# Substitutions in a minibinder against a putative transcriptional regulator

The target is a putative transcriptional regulatory protein from Actinomycetes, possibly a single domain of it.

Target sequence: MATQIAKALLDAPDFIRLGLMLALERRPTEPRARTMFLQVRAQAFGQLVENFREFTPGLTDAHAHQVATYAMAGADGLFIAKEVGGDAVDLVALFELHARAIYDMARRFVEERKKR

Starting binder sequence: DNYEFFLLFLAVIYFFGFLEVLREEIKNKEELSKDELKRLKDEAHKLREKFKGLFKEFSKKNGKKPSSKSFKWLKKNFDKYSDDFFKDLYDILD

Predicted complex (target, then binder):
């Protein structure tokens, strides 16, 4: 499943590149497409925070926000890494690692609170 | 396992963003050539069909377990955004 999801994204490289360009390229007059892209990400981000709360009982709002922020940043960064590194970057393997790291980080936050 | 749902969720977020960007670009024709818009449309269609398959596979593996609220939101919005996008696209490209 995770491999299939990553491969599906690799089948549409132009749309990922477009999104990254709109996020990063600043222009004297910002295109409306950039504004819409950022609004969609903000709405989805809120739901992602709720998802981490749902999947990790005991996770605080502050930690869920941090986990969601790191998760989004990591996914963005992996796409940039693939664009820069080409064939040297195994995006499928790195998304699997990213997903595992995010889940482990959320669980560790909860465990650390209990020890206190 | 929550890793697969998390990956699916992130992937669909990028897809949502892409659809909103492409909808605006097609409507206004500001950033992309006509050939580039056609290629992006074809990519969006292929990706939509792949995600439909992934949602079905995920539902089989997980049923209505702990991810049901988040899964419902994601599936409903995926269906809505993709349906609205392709309806608008066909109206514009005629």
């Amino acid at each position: 499943m995770a491999t299939q999801i990553a491969k599906a994204l690799l089948d549409a490289p132009d749309f990922i590149r477009l999104g990254l360009m709109l996020a990063l390229e600043r222009r004297p007059t910002e295109p409306r497409a950039r504004t819409m892209f950022l609004q969609v990400r903000a709405q989805a981000f809120g739901q992602l925070v709720e998802n981490f709360r749902e999947f990790t009982p005991g996770l605080t709002d502050a930690h869920a926000h941090q986990v969601a922020t790191y998760a989004m940043a990591g996914a963005d960064g992996l796409f940039i890494a693939k664009e820069v590194g080409g064939d040297a970057v195994d995006l499928v393997a790195l998304f699997e690692l990213h997903a595992r790291a995010i889940y482990d980080m959320a669980r560790r936050f909860v465990e650390e609170r209990k020890k206190r | 396992d929550n890793y697969e749902f998390f990956l699916l969720f992130l992937a669909v977020i990028y897809f949502f963003g892409f659809l909103e960007v492409l909808r605006e670009e097609i409507k206004n024709k500001e950033e992309l050539s006509k050939d580039e818009l056609k290629r992006l449309k074809d990519e969006a269609h292929k990706l939509r069909e792949k995600f439909k398959g992934l949602f079905k596979e995920f539902s089989k593996k997980n049923g209505k377990k702990p991810s049901s609220k988040s899964f419902k939101w994601l599936k409903k919005n995926f269906d809505k955004y993709s349906d609205d996008f392709f309806k608008d696209l066909y109206d514009i490209l005629d």

Every structure and effect on binding reported here comes from computation, not experiment.

## Helix 1 and the middle of helix 2

Note re Y3E, F18Q and D88E: predicted affinity improves over the starting binder. Binder Glu3 keeps target Ala99 and trades Tyr103 for Arg100, a plausible charge match. Binder Gln18 stays against target Phe15 and hydrogen-bonds to the backbone of Ile16 and Gly19, which a phenylalanine side chain cannot do. Position 88 makes no lasting contact either way. This variant becomes the parent, the design on which further substitutions are made.

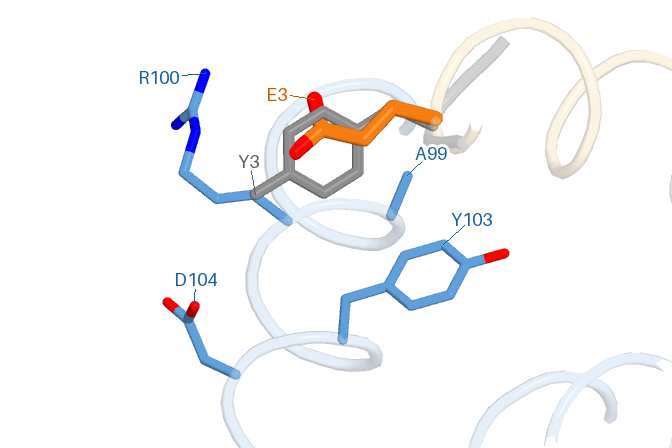
Y3E, with the old side chain in gray, the new in orange, and target Ala99, Arg100, Tyr103 and Asp104 in blue. Only one of the repeated predictions is pictured each time, with dashes for its possible hydrogen bonds; a bond that most other predictions lack is treated as absent in the text.

The thing to know about F6M with L8F is that it leaves the modelled interaction about the same. Binder Met6 keeps target Phe52, Ala99, Ile102 and Tyr103 but loses Leu48, Ala71 and His98. Binder Phe8 rests on target Ile5, which leucine only grazes, so gain and loss may cancel. The parent stays.

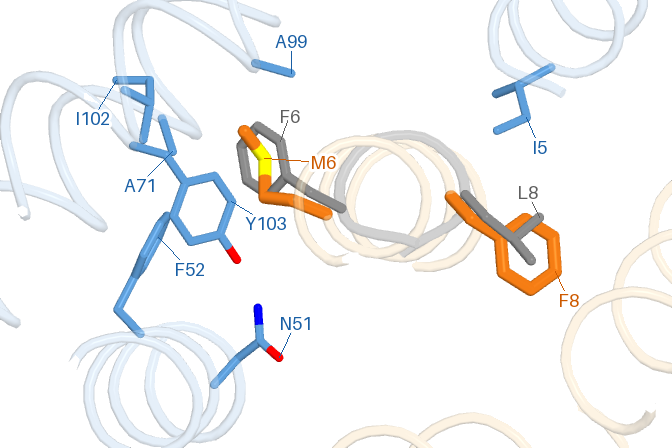
F6M and L8F with target Ile5, Phe52, Ala99, Ile102 and Tyr103.

The binder is altered by E3Y and K50A. Its predicted grip is essentially kept, and neither is adopted. Binder Tyr3 returns from target Arg100 to Tyr103, while binder Ala50 gives up lysine's salt bridge to target Asp11. That bridge seems dispensable, unless the tyrosine compensates.

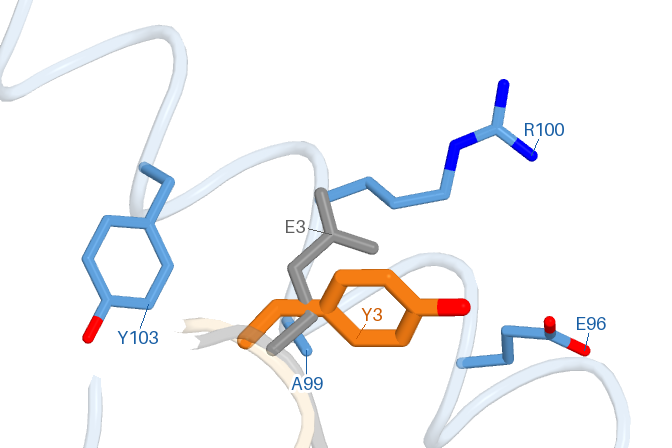
E3Y beside target Glu96, Ala99, Arg100 and Tyr103.

Flagging E24L, E25F and K50Y: predicted to be far looser than the parent, and dropped. The variant cannot be placed reliably, so only the old contacts offer clues. Binder Glu24 and Lys50 pair with target Arg32 and Asp11, and binder Glu25 touches target Ala33. Replacing all these charges with bulky neutral groups may spoil a polar edge of the interface.

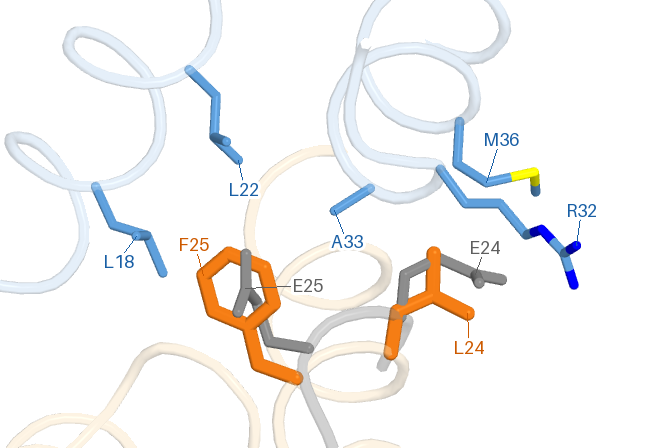
E24L and E25F near target Arg32, Ala33 and Met36.

What E20A, A44G and K50R produce is roughly unaltered computed binding, so the parent stands. Binder Arg50 preserves the bridge to target Asp11. Binder Ala20 loses target Val40, and binder Gly44 scarcely reaches target Phe15, suggesting these contacts are peripheral.

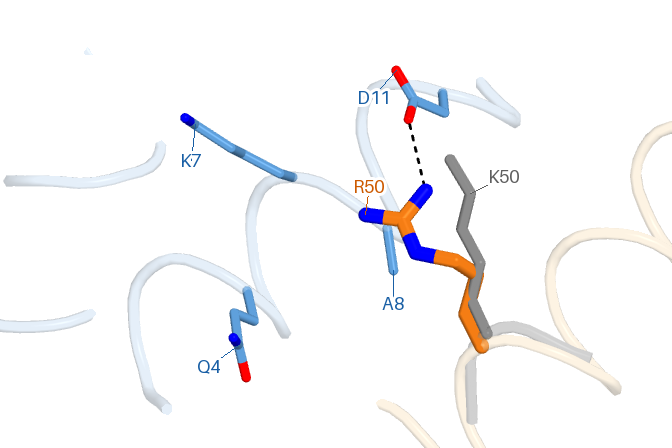
K50R with target Gln4, Lys7, Ala8 and Asp11.

## The first half of helix 1 and its supporting helices

Note re F9A, E25S and E31P: predicted affinity falls sharply, and the variant is discarded. No trustworthy complex emerges. In the parent, binder Phe9 covers target Gln47, Leu48 and Asn51, a surface alanine is probably too small to span. Proline also removes the charge that pairs binder Glu31 with target Arg27 and could distort its loop, so the cause is unresolved.

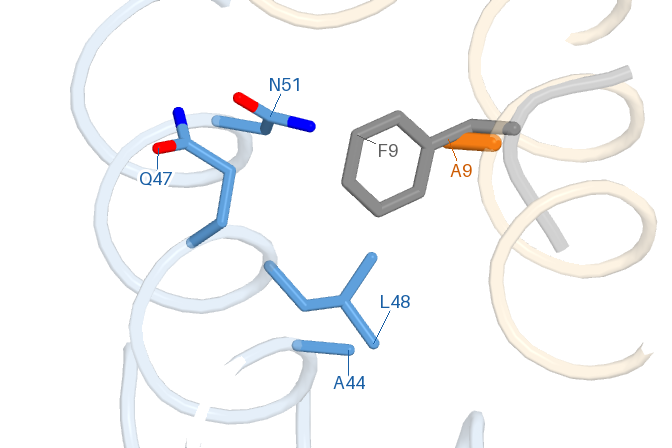
F9A beside target Ala44, Gln47, Leu48 and Asn51.

The thing to know about F16M with S70A is that it strengthens the predicted interaction. Flexible binder Met16 settles onto target Val40, which the ring hardly reaches. Binder Ala70 gives up hydrogen bonds to target Asn51 and Glu54, while nearby binder Trp73 gains target Gln43 and Ala44. Better packing may outweigh hydrogen bonds that compete with water. Both substitutions carry forward.

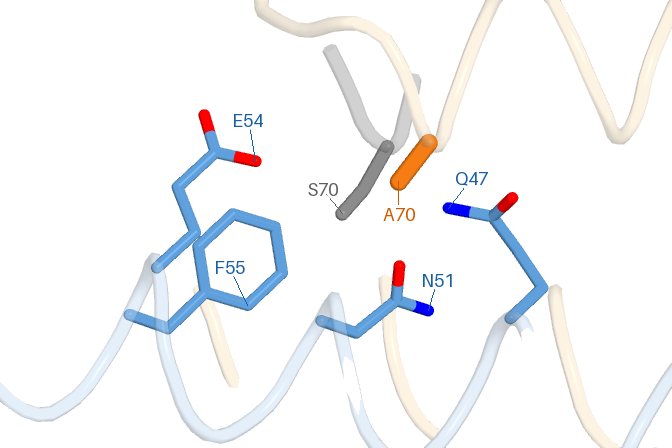
S70A with target Gln47, Asn51, Glu54 and Phe55.

The binder is altered by F9R and A11R. Its modelled grip is greatly loosened, with no dependable bound arrangement. Binder Phe9 and Ala11 lie against target Leu48 and Leu9 respectively, and long, charged arginines probably fit poorly against such nonpolar surfaces. The parent is kept.

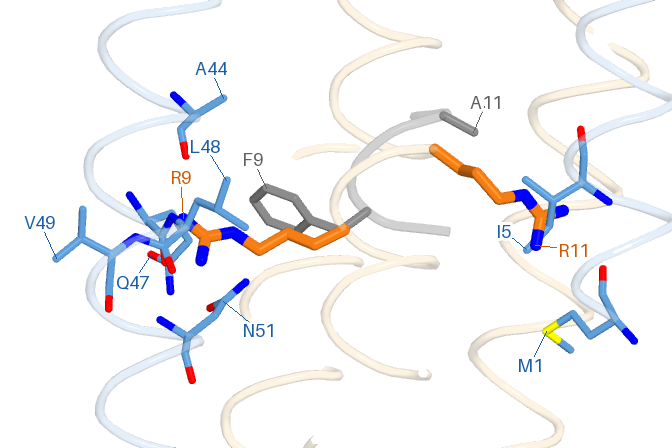
F9R and A11R superimposed on the parent's pose, with target Ile5, Ala44, Gln47, Leu48 and Asn51.

Flagging E4W, F6M and F58L: expected to be looser than the parent, and not retained. Binder Trp4 adds a hydrogen bond to the backbone of target Met1, but binder Leu58 loses that residue. Binder Met6 again reaches less of its pocket. Since F6M is tolerated alongside L8F, either the other substitutions cost something here or L8F masks its cost.

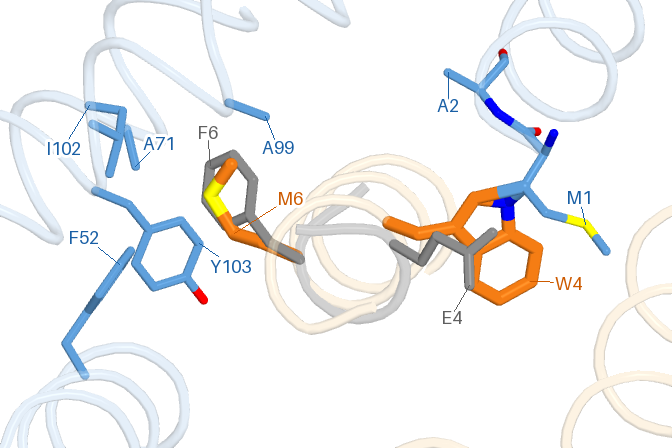
F6M and E4W with target Met1, Ala2, Phe52, Ile102 and Tyr103.

What F6L, I13T and L47R produce is tighter predicted binding, and a new parent. Binder Leu6 holds the same pocket residues as methionine and, in this variant, target Leu48 too. Binder Thr13 keeps target Ala44 but loses Met72. Binder Arg47 exchanges packing against target Ala8 and Phe15 for a hydrogen bond to the Asp11 backbone. Binder Leu7 also gains target Ile5 and Glu96, so helix 1 may seat better overall.

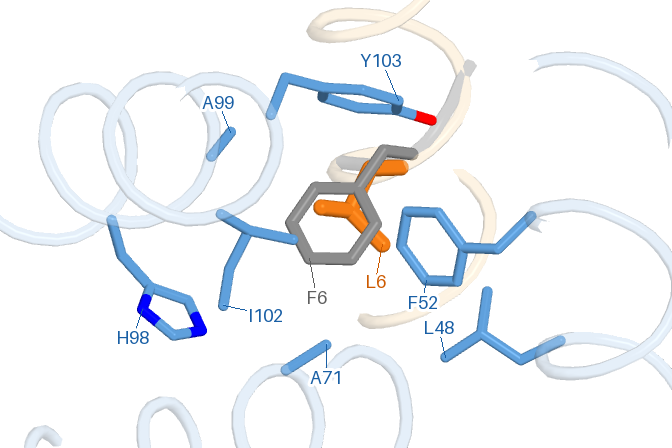
F6L among target Leu48, Phe52, Ala99, Ile102 and Tyr103.

## Along the contact face of helix 1

Note re F9L and E24S: computed affinity weakens, and the parent stays. Binder Leu9 only brushes target Leu48, whereas the ring spans Ala44, Gln47 and Leu48. Binder Ser24 hydrogen-bonds to the backbone of target Ala33 but forfeits the Arg32 salt bridge. Either loss could account for the decline.

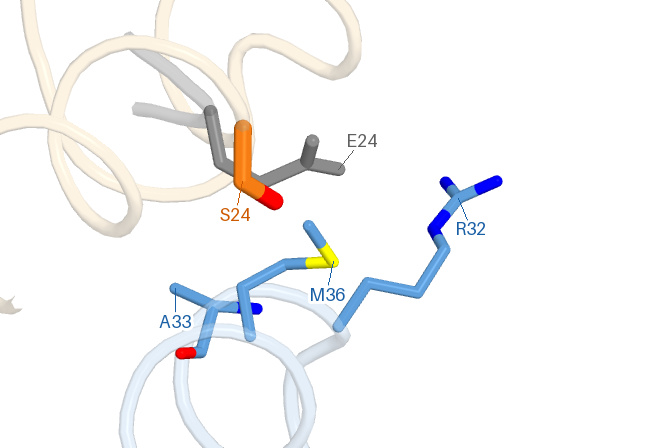
E24S beside target Arg32, Ala33 and Met36.

The thing to know about L8V with L10T is that it weakens the modelled interaction. Binder Val8 still meets target Ile5, but binder Thr10 loses target Met72 and only skims Ala75 and Phe95. A short polar side chain probably underfills this hydrophobic patch, and both new residues are beta-branched, which helices tend to disfavor. Neither is kept.

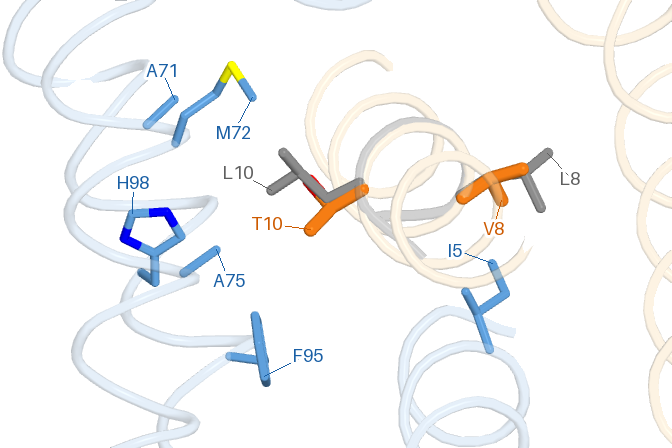
L10T and L8V with target Ile5, Met72, Ala75 and Phe95.

The binder is altered by N2L and F9H. Its predicted grip is thereby tightened, and both join the parent. Binder Leu2 loses a backbone hydrogen bond to target Tyr103 but lies against both Tyr103 and Phe55, aromatics suited to a nonpolar partner. Binder His9 keeps a ring on target Gln47 and Leu48 and adds a hydrogen bond to the Ala44 backbone.

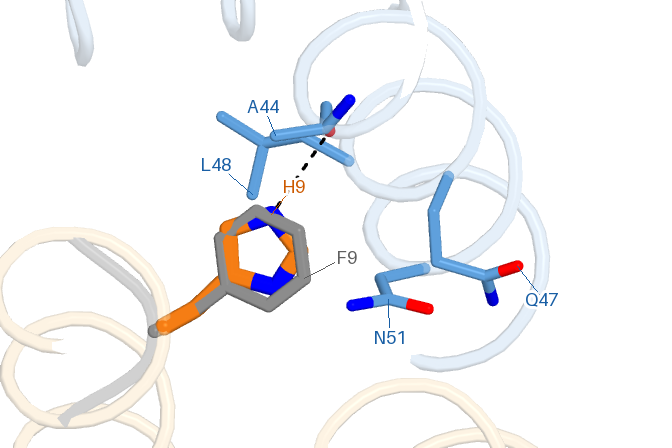
F9H beside target Ala44, Gln47, Leu48 and Asn51.

## Around target Phe55 and the target's first helix

Flagging Y14G, K65I and A70S: predicted to be about level with the parent, which stays. Binder Gly14 loses tyrosine's hydrogen bonds to target Asp76 and its packing against Leu9, Ile16, Ala75 and Phe79. Meanwhile, binder Ile65 reaches target Phe55, and binder Ser70 restores hydrogen bonds to target Asn51 and Glu54. These gains may offset the loss, so the tyrosine is not shown to be expendable.

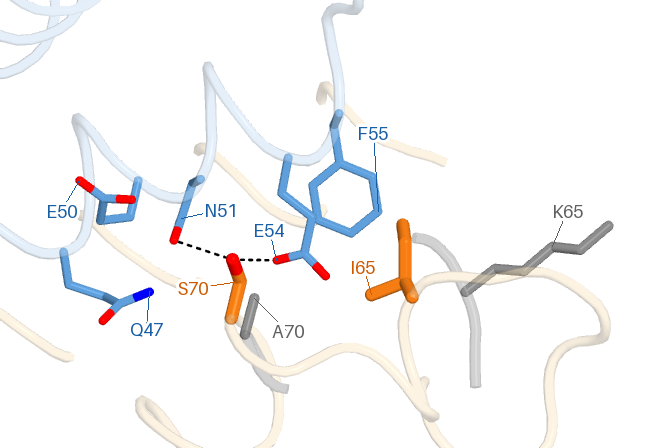
A70S and K65I near target Asn51, Glu54 and Phe55.

What K69N and I92V produce is practically unchanged computed binding. That fits the structure, where neither binder position steadily touches the target before or after. The parent is retained.

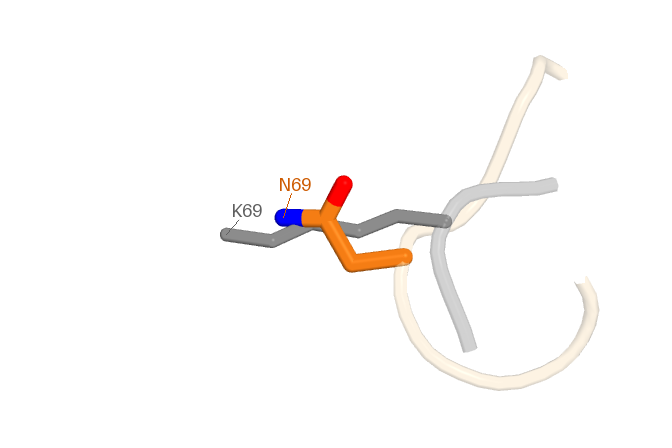
K69N, with no target residue near enough to draw.

Note re L2Y, F51A and L54A: predicted affinity drops steeply, and the variant is set aside. Binder Tyr2 keeps leucine's partners. On helix 2, binder Ala51 touches target Leu9 instead of Ala8, and binder Ala54 retains target Ile5 but loses Met1 and Gln4. Binder Leu10 and Tyr14 also lose contacts, suggesting that the bulky helix 2 residues help brace helix 1.

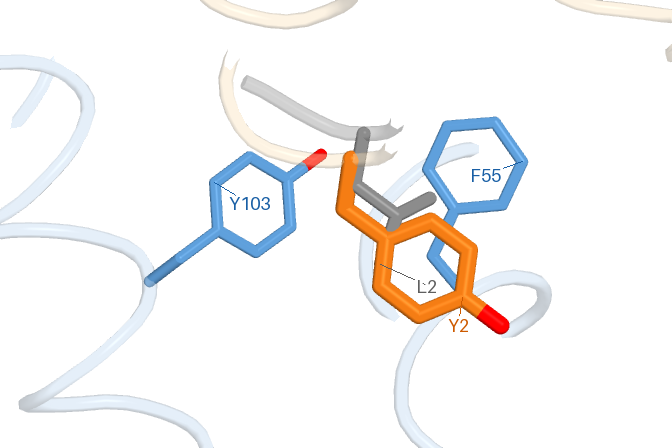
L2Y with target Phe55 and Tyr103.

## The whole interface

The best design is the parent formed by N2L and F9H, which also carries Y3E, F6L, I13T, F16M, F18Q, L47R, S70A and D88E. It is predicted to bind far better than the start, with a confidently modelled interface.

Final binder sequence: DLEEFLLLHLAVTYFMGQLEVLREEIKNKEELSKDELKRLKDEAHKRREKFKGLFKEFSKKNGKKPSSKAFKWLKKNFDKYSDDFFKELYDILD

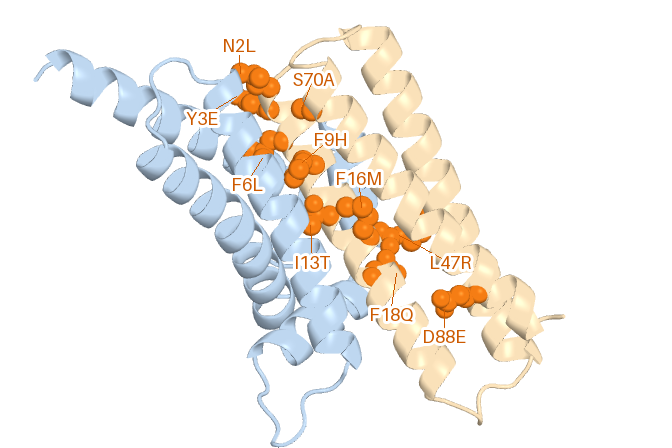
The final complex, with the target in pale blue, the binder in pale orange, and side chains that differ from the start as orange spheres.

The predictions favor a largely nonpolar face on helix 1, though every preference is inferred from grouped substitutions. Leucine suits binder position 2 against target Phe55 and Tyr103, position 6 in the pocket around target Phe52 and Ile102, and position 10 against target Met72. Methionine suits position 16 beside target Val40. Binder position 9 appears to need a ring, with histidine adding a hydrogen bond.

Around that face, the predictions favor binder Glu3 near target Arg100, binder Glu24 paired with target Arg32, binder Arg47 reaching the target backbone, and large hydrophobic residues at binder positions 51 and 54. They argue against arginines at binder positions 9 and 11, short side chains at 9 and 10, removing the charge at 24, and trimming 51 and 54 together to alanine.